# Designing a minibinder for archaeal nascent polypeptide-associated complex protein

Target sequence: MIPGVGGMNPRQMQRLMQQMGIKTSEVDASEVIVKKTDGSEIVVSSPQVVIMDIQGQKMLQISGSIAEREAGPNEEDIKLVIEQAGCSREEAIGALKEAKGEVAAAILRLHEKRGSG

Starting binder sequence: DLERRLRKAIKYRLQAITMYEWLERKMEEEGEDEQAEERMAILRDFIRNARREIRRLRREIARANQ

Predicted complex (target, then binder):
């Protein structure tokens, strides 16, 4: 036991990895983005990224500052809002966020802003 | 430096956990394996030691920032 090097035995770990046929490689990354199926994202800043290959099965190991951020509106919805409300891209994105992605509500809100001025 | 040591300890602990879980799953699929059990015991000790080192390093970093 060697507590001075963090209480771990890296040589023992390396030997075990060799016995198990494990290959590792580090990935030098500034961030990791996980695009979820609902369109939201998990963002890992200052990440440590390791690819671990155990007998042909590849895995990613990621650690760092993990945060989640909301999905942006999709391009089809943005385009439709622009076409129907006659607005800029930025206006369409903002309206869609306020309407929680509902295109009809976003268009209506944009028309209301112009009519009430 | 302390932050570099912390990053290494976190990395090594995560690697050991992944290896441990892989061995567990392999034993569930293929049956008992004495060698796998010995390796899991080594990994369990490594994971415990790494957790302790991570906690120690975090405390030292916090003190250095006072």
């Amino acid at each position: 036991m060697i507590p001075g090097v963090g209480g771990m035995n890296p040589r023992q770990m390396q030997r075990l990895m060799q016995q198990m046929g494990i290959k590792t490689s580090e990935v030098d990354a500034s961030e990791v983005i996980v695009k979820k199926t609902d369109g939201s994202e998990i963002v890992v800043s200052s990440p440590q990224v390791v690819i671990m290959d155990i007998q042909g099965q590849k895995m990613l190991q990621i650690s760092g500052s993990i945060a989640e951020r909301e999905a942006g509106p999709n391009e089809e919805d943005i385009k439709l809002v622009i076409e129907q409300a006659g607005c800029s891209r930025e206006e369409a994105i903002g309206a869609l966020k306020e309407a929680k992605g509902e295109v009809a509500a976003a268009i209506l809100r944009l028309h209301e802003k112009r009519g009430s001025g | 430096d302390l932050e570099r040591r912390l990053r290494k300890a976190i990395k090594y602990r995560l690697q050991a956990i992944t290896m441990y879980e892989w061995l567990e799953r392999k034993m569930e699929e293929e049956g008992e394996d004495e060698q796998a059990e010995e390796r899991m015991a080594i990994l369990r000790d490594f994971i415990r030691n790494a957790r302790r080192e991570i906690r120690r390093l975090r405390r030292e970093i916090a003190r250095a920032n006072q």

The target is the nascent polypeptide-associated complex protein from Archaea, or possibly one domain of it. One side of its binding site is a methionine-rich loop and helix, including M8, M13, L16, M17 and M20. The other is a set of strands, where nonpolar V50, M52, I54 and M59 lie among polar T24, E26, Q48 and Q61. The binder has 66 residues. Its helix 1 spans both sides of the site, while its helix 2 lies along the target's loop and helix.

All structures here are computer models, and the effects on binding are predicted from them rather than measured. Each mutant is made from and compared with the reference, the best design so far, which at first is the starting binder. Mutations are always in the binder, and target residues are identified as such.

## Facing the target's loop and helix

Problem 1. Is L43→N, in helix 2, expected to enhance or reduce affinity?

Solution. It is expected to reduce affinity greatly. L43 rests against target M13 and L16, whereas the mutant cannot be placed on the target with confidence. A polar amide is probably a poor partner for these greasy side chains, so leucine stays.

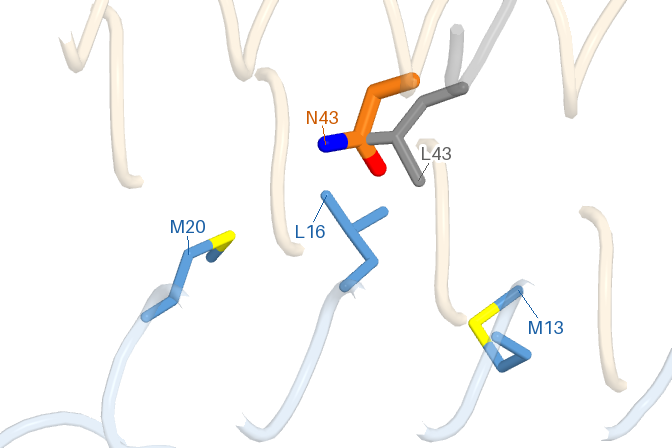
L43→N beside target M13, L16 and M20, with the old side chain in gray, the new one in orange and target residues in blue. These views use one predicted model apiece and draw its polar contacts as dashes; the description keeps to bonds found in a majority of the models.

Problem 2. What is the net effect on binding when the reference acquires A16→V in helix 1?

Solution. No net effect is predicted. Alanine only grazes target M13, and valine makes fuller contact. Binder Y12 also reaches that methionine, but F46 trades target M8 for target Q12, and R7 loses its hydrogen bond to the backbone of target S46. The gains and losses may cancel, and the mutation is not kept.

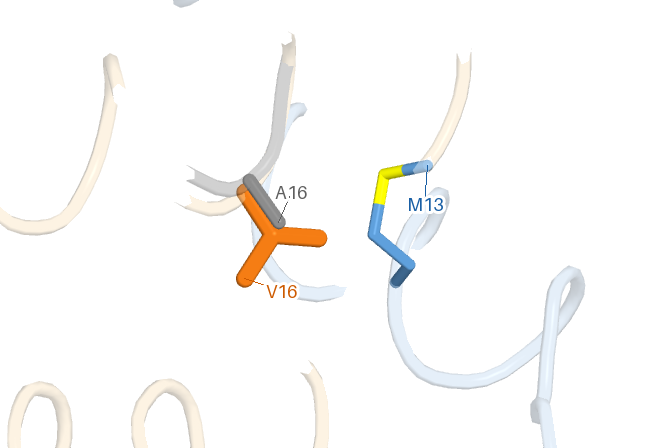
A16→V beside target M13.

Problem 3. Suppose A9→L were present in helix 1. Would this make a poorer binder?

Solution. Yes, a poorer one is predicted. A9 lies just within reach of target M8, and with leucine there the model finds no reliable binding arrangement. The larger side chain may crowd the target's loop. The reference is unchanged.

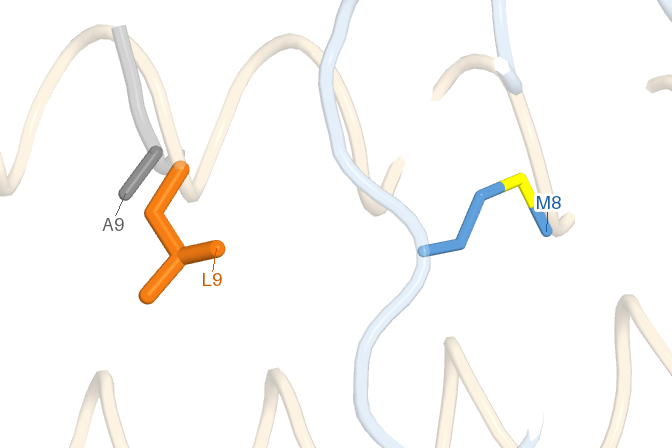
A9→L beside target M8.

Problem 4. How would you rate I42→F, in helix 2, for its effect on binding?

Solution. Most likely beneficial, according to the prediction. Isoleucine only brushes target Q12 and L16, while phenylalanine lies against both and reaches target M13. The longer, flat side chain appears to cover the target's helix better. Elsewhere, Y12 gains a hydrogen bond to target Q14, and R7 loses its bond to the backbone of target S46. This mutant becomes the reference.

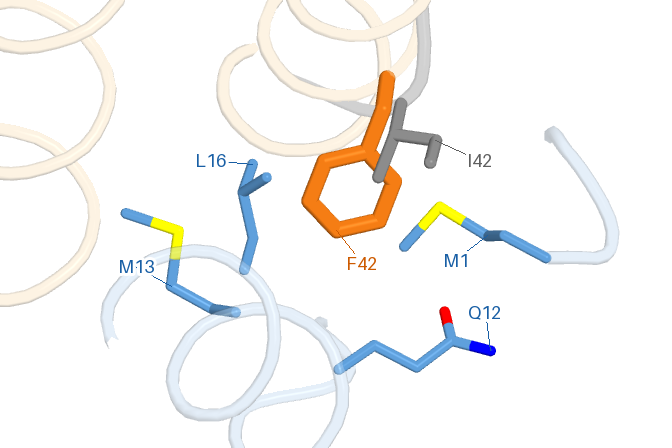
I42→F with target M1, Q12, M13 and L16.

Problem 5. If we swap in A16→W, does the binder hold onto the target any differently?

Solution. Yes, it is predicted to lose much of its hold. In the current reference A16 already contacts target M13, as does tryptophan in the mutant. R39 gains a hydrogen bond to target Q19, but Y12 loses contact with target M8 and P10 and its hydrogen bond to target Q14. Since valine is tolerated in the starting binder, the position may have a little spare room, though too little for an indole ring. Alanine stays.

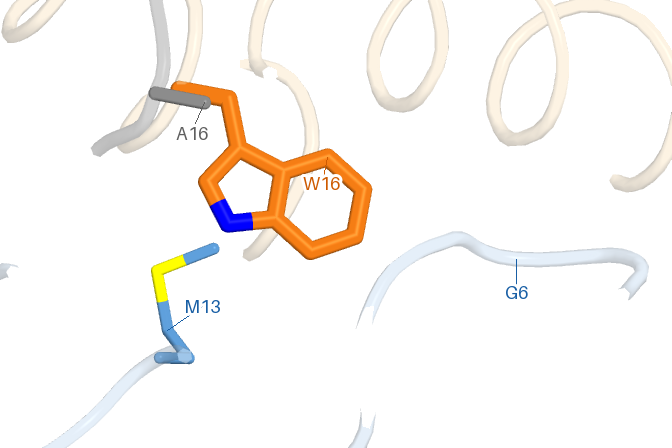
A16→W with target G6 and M13.

## The target's strands and the edges of the site

Problem 6. Is W22→L, in helix 1, likely to strengthen binding?

Solution. No, it is predicted to weaken it. W22 bridges the two sides of the site, touching target M20, I54 and Q55 and hydrogen bonding to target Q57. Leucine keeps only target I54, and binder M19 and R39 lose target M52 and M20, respectively, although R39 gains a hydrogen bond to target Q19. Leucine lacks the indole's breadth and its NH donor, which probably explains the loss. Tryptophan is retained.

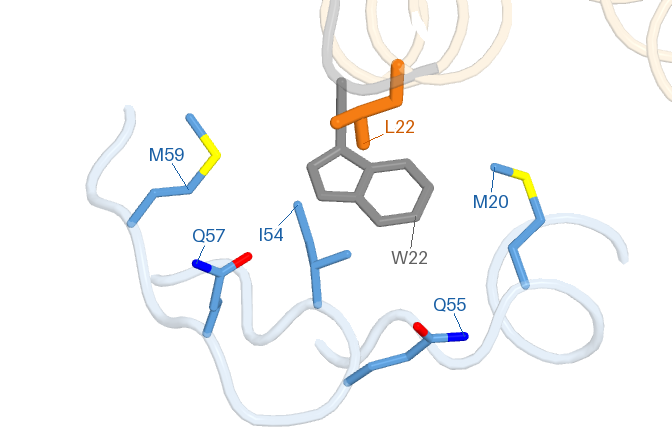
W22→L among target M20, I54, Q55, Q57 and M59.

Problem 7. Are K26→L in helix 1 and A50→L in helix 2 together expected to enhance or reduce affinity?

Solution. They are expected to reduce it sharply. In the reference, K26 skims target Q55 and A50 sits against target M8. The mutant has no dependable modelled complex and is set aside. Crowding at the target's loop and the loss of a charge at the rim are both plausible causes, but the pair cannot tell them apart.

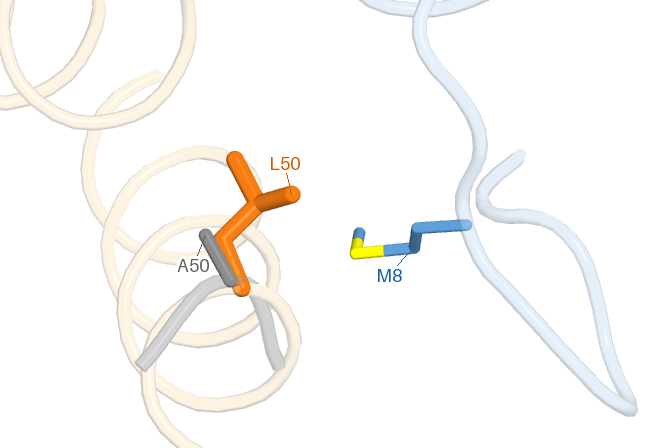
A50→L beside target M8.

Problem 8. What is the net effect on binding of combining W22→Y with F42→I?

Solution. A large net loss is predicted. Tyrosine keeps target M20 and I54 but hydrogen bonds to target Q55 instead of Q57. Isoleucine keeps target Q12 and gives up target M13 and L16. Y12 also loses target M8 and Q14, and new contacts, such as N49 with target G6, do not appear to compensate. Undoing the favorable I42→F probably contributes, while tyrosine's share is unknown. Neither mutation is kept.

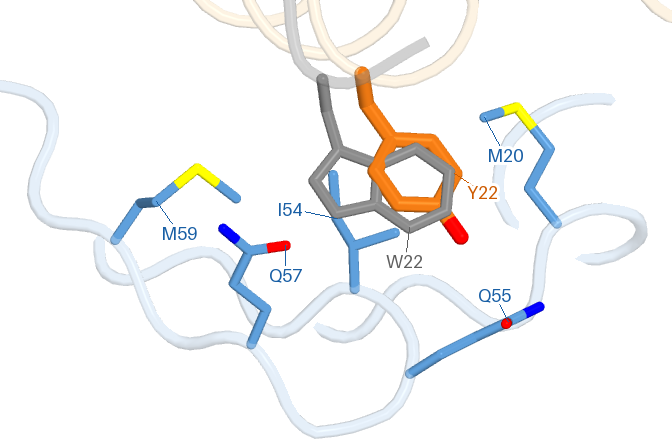
W22→Y among target M20, I54, Q55, Q57 and M59.

Problem 9. Suppose helix 1 carried L14→E. Would the binder become a poorer one?

Solution. Yes, it is predicted to be poorer. The backbone of L14 hydrogen bonds to target Q61, a residue that glutamate hardly reaches, and Y12 loses its bond to target Q14. Glutamate has the same backbone, so the effect is presumably indirect: a charge beside the strands may shift how the helix sits. Leucine stays.

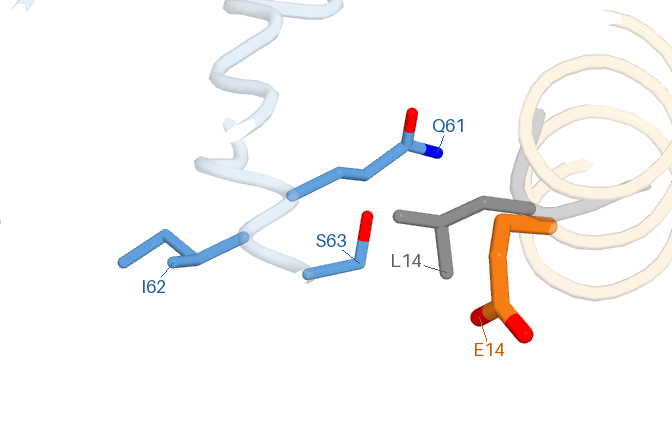
L14→E with target Q61, I62 and S63.

Problem 10. How would you rate D45→Q with A50→V, both in helix 2?

Solution. Most likely very harmful to predicted binding. Neither residue at position 45 has a lasting target contact, and valine touches target M8 just as alanine does. Q15 loses target M52, while M19 gains target M20. These small shifts do not explain so large a drop. The reference stands.

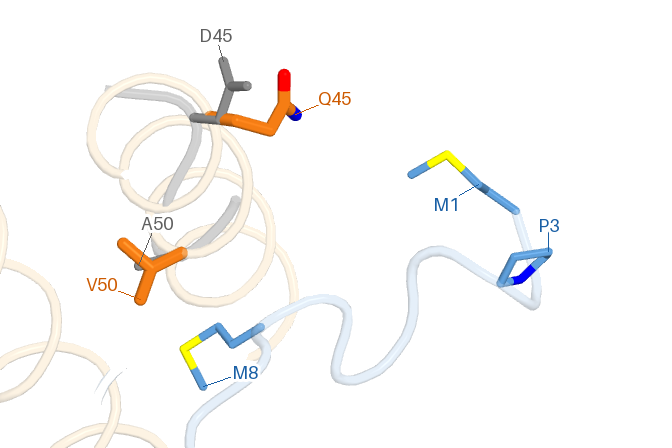
A50→V and D45→Q with target M1, P3 and M8.

Problem 11. If we swap in A9→V, does the binder's hold on the target change?

Solution. Yes, its predicted hold weakens. Both residues contact target M8, but with valine present Y12 loses that methionine. Leucine also fares worse here, which suggests that a small side chain lets the target's loop settle against helix 1. Alanine is retained.

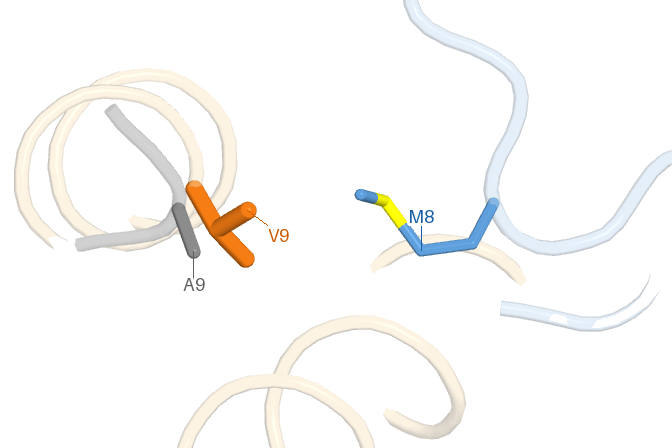
A9→V beside target M8.

Problem 12. Are K11→E in helix 1 and R39→F in helix 2 likely to strengthen binding?

Solution. No, they are predicted to weaken it severely. K11 forms a salt bridge with target E26 and touches target V50, while R39 lies along target L16 and M20. The mutant yields no trustworthy placement and is dropped. Glutamate could repel target E26, and a rigid ring may fit less well than flexible arginine, but neither effect is isolated.

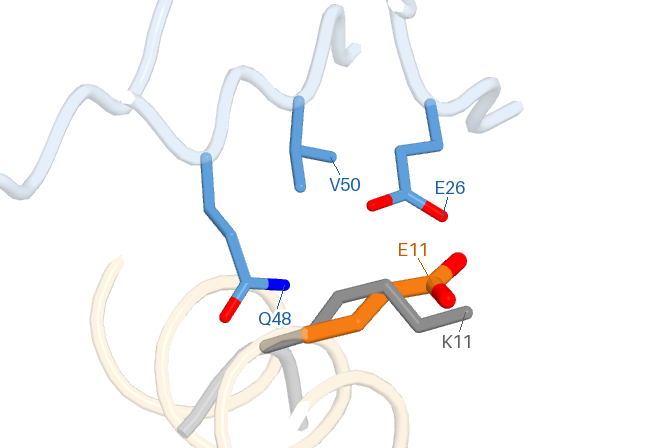
K11→E with target E26, Q48 and V50.

## The methionine patches and their polar borders

Problem 13. Are F46→Y and N49→L, both in helix 2, expected to enhance or reduce affinity?

Solution. They are expected to do neither. Tyrosine keeps target M8 and M13 but loses target N9, and leucine keeps target G7 but loses target M8. The hydrogen bond from Y12 to target Q14 also disappears. Keeping an aromatic ring against the methionines may preserve what matters most here. The reference is unchanged.

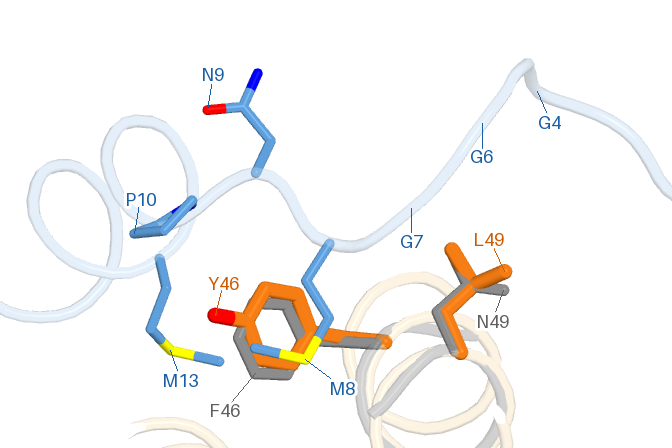
F46→Y and N49→L with target G7, M8, N9, M13 and nearby residues.

Problem 14. What is the net effect on binding of T18→Y, in helix 1?

Solution. No net effect is predicted. Both side chains contact target M52 and M59. The hydrogen bonds to target Q61 from threonine and from the L14 backbone are lost, while Y12 gains contact with target Q14. Those bonds seem dispensable, or else the ring makes up for them. Tyrosine is not adopted.

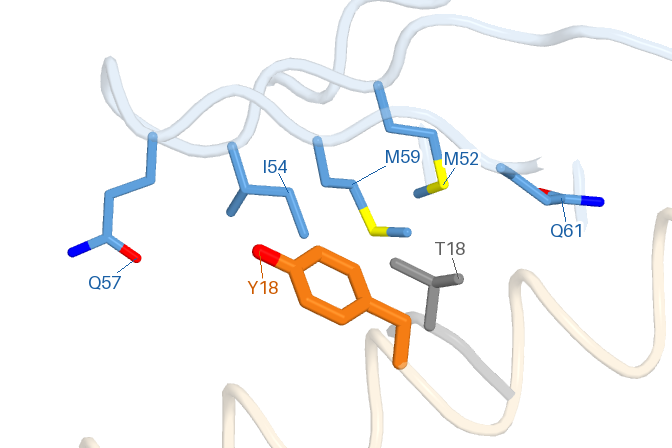
T18→Y among target M52, I54, Q57, M59 and Q61.

Problem 15. Suppose F46→L were present. Would the result be a poorer binder?

Solution. Yes, a far poorer one is predicted. Phenylalanine nestles among target M8, N9 and M13, whereas leucine scarcely reaches the last of these. Y12 shifts from target P10 and Q14 toward target M13, which F42 loses. Given that the mutant with tyrosine here holds up, this position probably needs an aromatic ring's size and shape as well as a nonpolar surface. Phenylalanine stays.

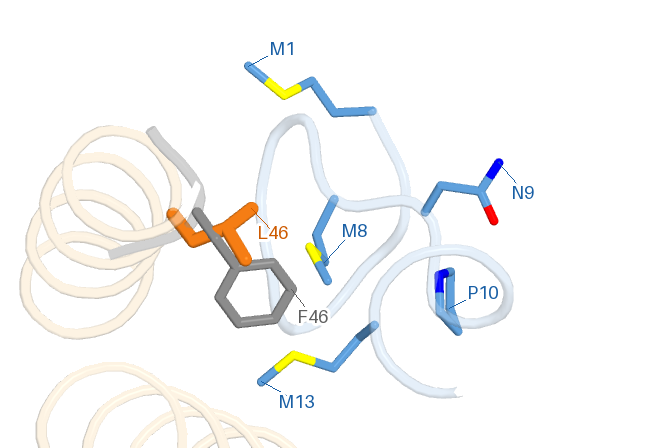
F46→L with target M1, M8, N9, P10 and M13.

Problem 16. How would you rate T18→G for its effect on binding?

Solution. It is predicted to be beneficial, most likely. Threonine contacts target M52 and M59 and hydrogen bonds to target Q61, while glycine only skims that surface. Along helix 1, I10 gains target Q48, L14 gains target V50, and K11 leaves that valine to lie against target E26. Hydrogen bonds from Y12 to target Q14 and from L14 to target Q61 are lost. The helix may settle differently on the strands, though simple relief of crowding is doubtful because bulky tyrosine is tolerated. This mutant becomes the reference.

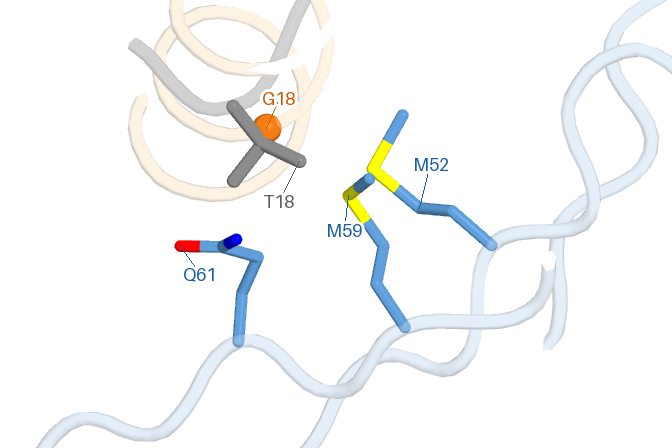
T18→G with target M52, M59 and Q61.

Problem 17. If we swap in I10→M on helix 1, does the binder hold on any differently?

Solution. Yes, it is predicted to hold less well. Isoleucine rests on target Q48, which methionine only grazes. R7 also loses its packing against that residue, L14 loses target V50, and Q15 loses a hydrogen bond to target T24. The stiffer, branched isoleucine may steady this stretch of helix, and it is retained.

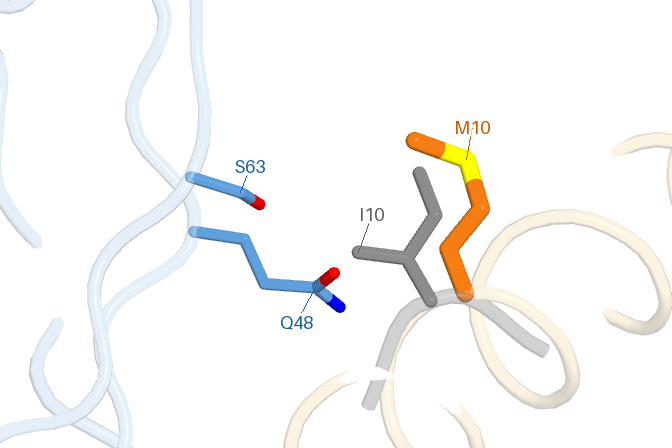
I10→M with target Q48 and S63.

Problem 18. Are R5→M in helix 1 and R39→Q in helix 2 likely to strengthen binding?

Solution. No, the pair is predicted to be about neutral. Position 5 has no persistent target contact in either form. Glutamine keeps target L16 but lacks arginine's contact with target M20 and its hydrogen bond to target Q19. Binder M19 picks up target M20, perhaps compensating. Neither mutation is carried forward.

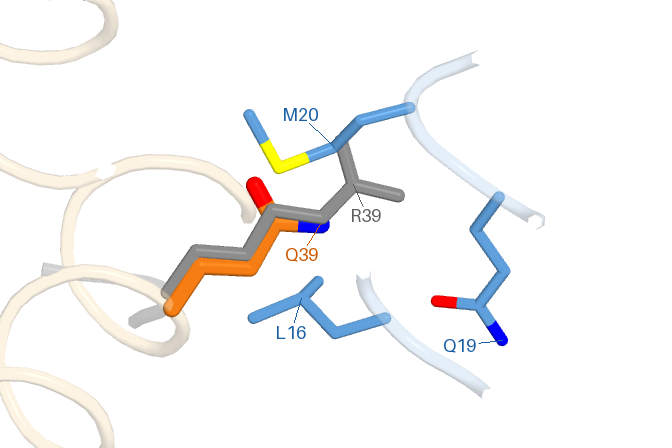
R39→Q with target L16, Q19 and M20.

Problem 19. Are Q15→L in helix 1 and N49→D in helix 2 expected to enhance or reduce affinity?

Solution. They are expected to enhance it. Q15 touches target M17 and hydrogen bonds to target T24. Leucine gives up the bond but contacts both residues, along with target V50 and M52. Aspartate stays against target G7 without asparagine's hydrogen bond to its backbone. K8, A9 and Y12 gain target P10, M8 and M13, respectively, while L14 loses target V50 and E21 loses a hydrogen bond to target Q61. Leucine plausibly suits its largely nonpolar surroundings, but the gain can be assigned only to the pair. Both mutations are kept.

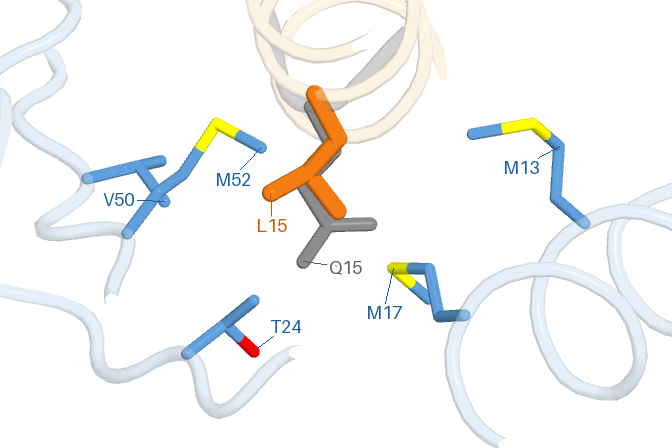
Q15→L among target M13, M17, T24, V50 and M52.

## The whole interface

The best design overall carries Q15→L, T18→G, I42→F and N49→D. Its interface is modelled with confidence, and it is predicted to bind far better than the starting binder.

Final binder sequence: DLERRLRKAIKYRLLAIGMYEWLERKMEEEGEDEQAEERMAFLRDFIRDARREIRRLRREIARANQ

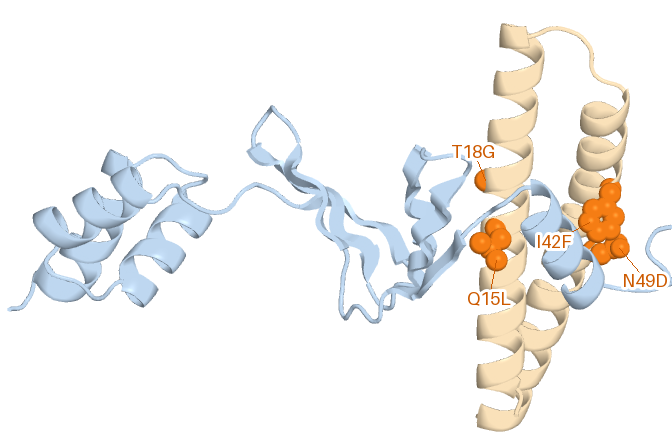
The final complex, with the target in pale blue, the binder in pale orange and side chains that differ from the start as orange spheres.

The predictions favor a binder that covers the target's methionines with well-fitted nonpolar side chains. On helix 2, that means aromatic rings at 42 and 46 and leucine at 43, facing target M8, M13 and L16. On helix 1, tryptophan at 22 bridges the target's helix and strands, as does M19, which is not varied here. Along the strands, the predictions favor isoleucine at 10, leucine at 14 and glycine at 18. Leucine at 15 is favored together with aspartate at 49, and K11 keeps its salt bridge to target E26.

They argue against enlarging A9, placing tryptophan at 16, replacing the rings at 22 or 46 with leucine, or introducing methionine at 10, glutamate at 14 or asparagine at 43. Enlarging A50 and reversing the charge at 11 also look risky, though that evidence comes only from paired mutations. Overall, the predictions favor broad nonpolar contact across the target's helix and small side chains where its loop comes close.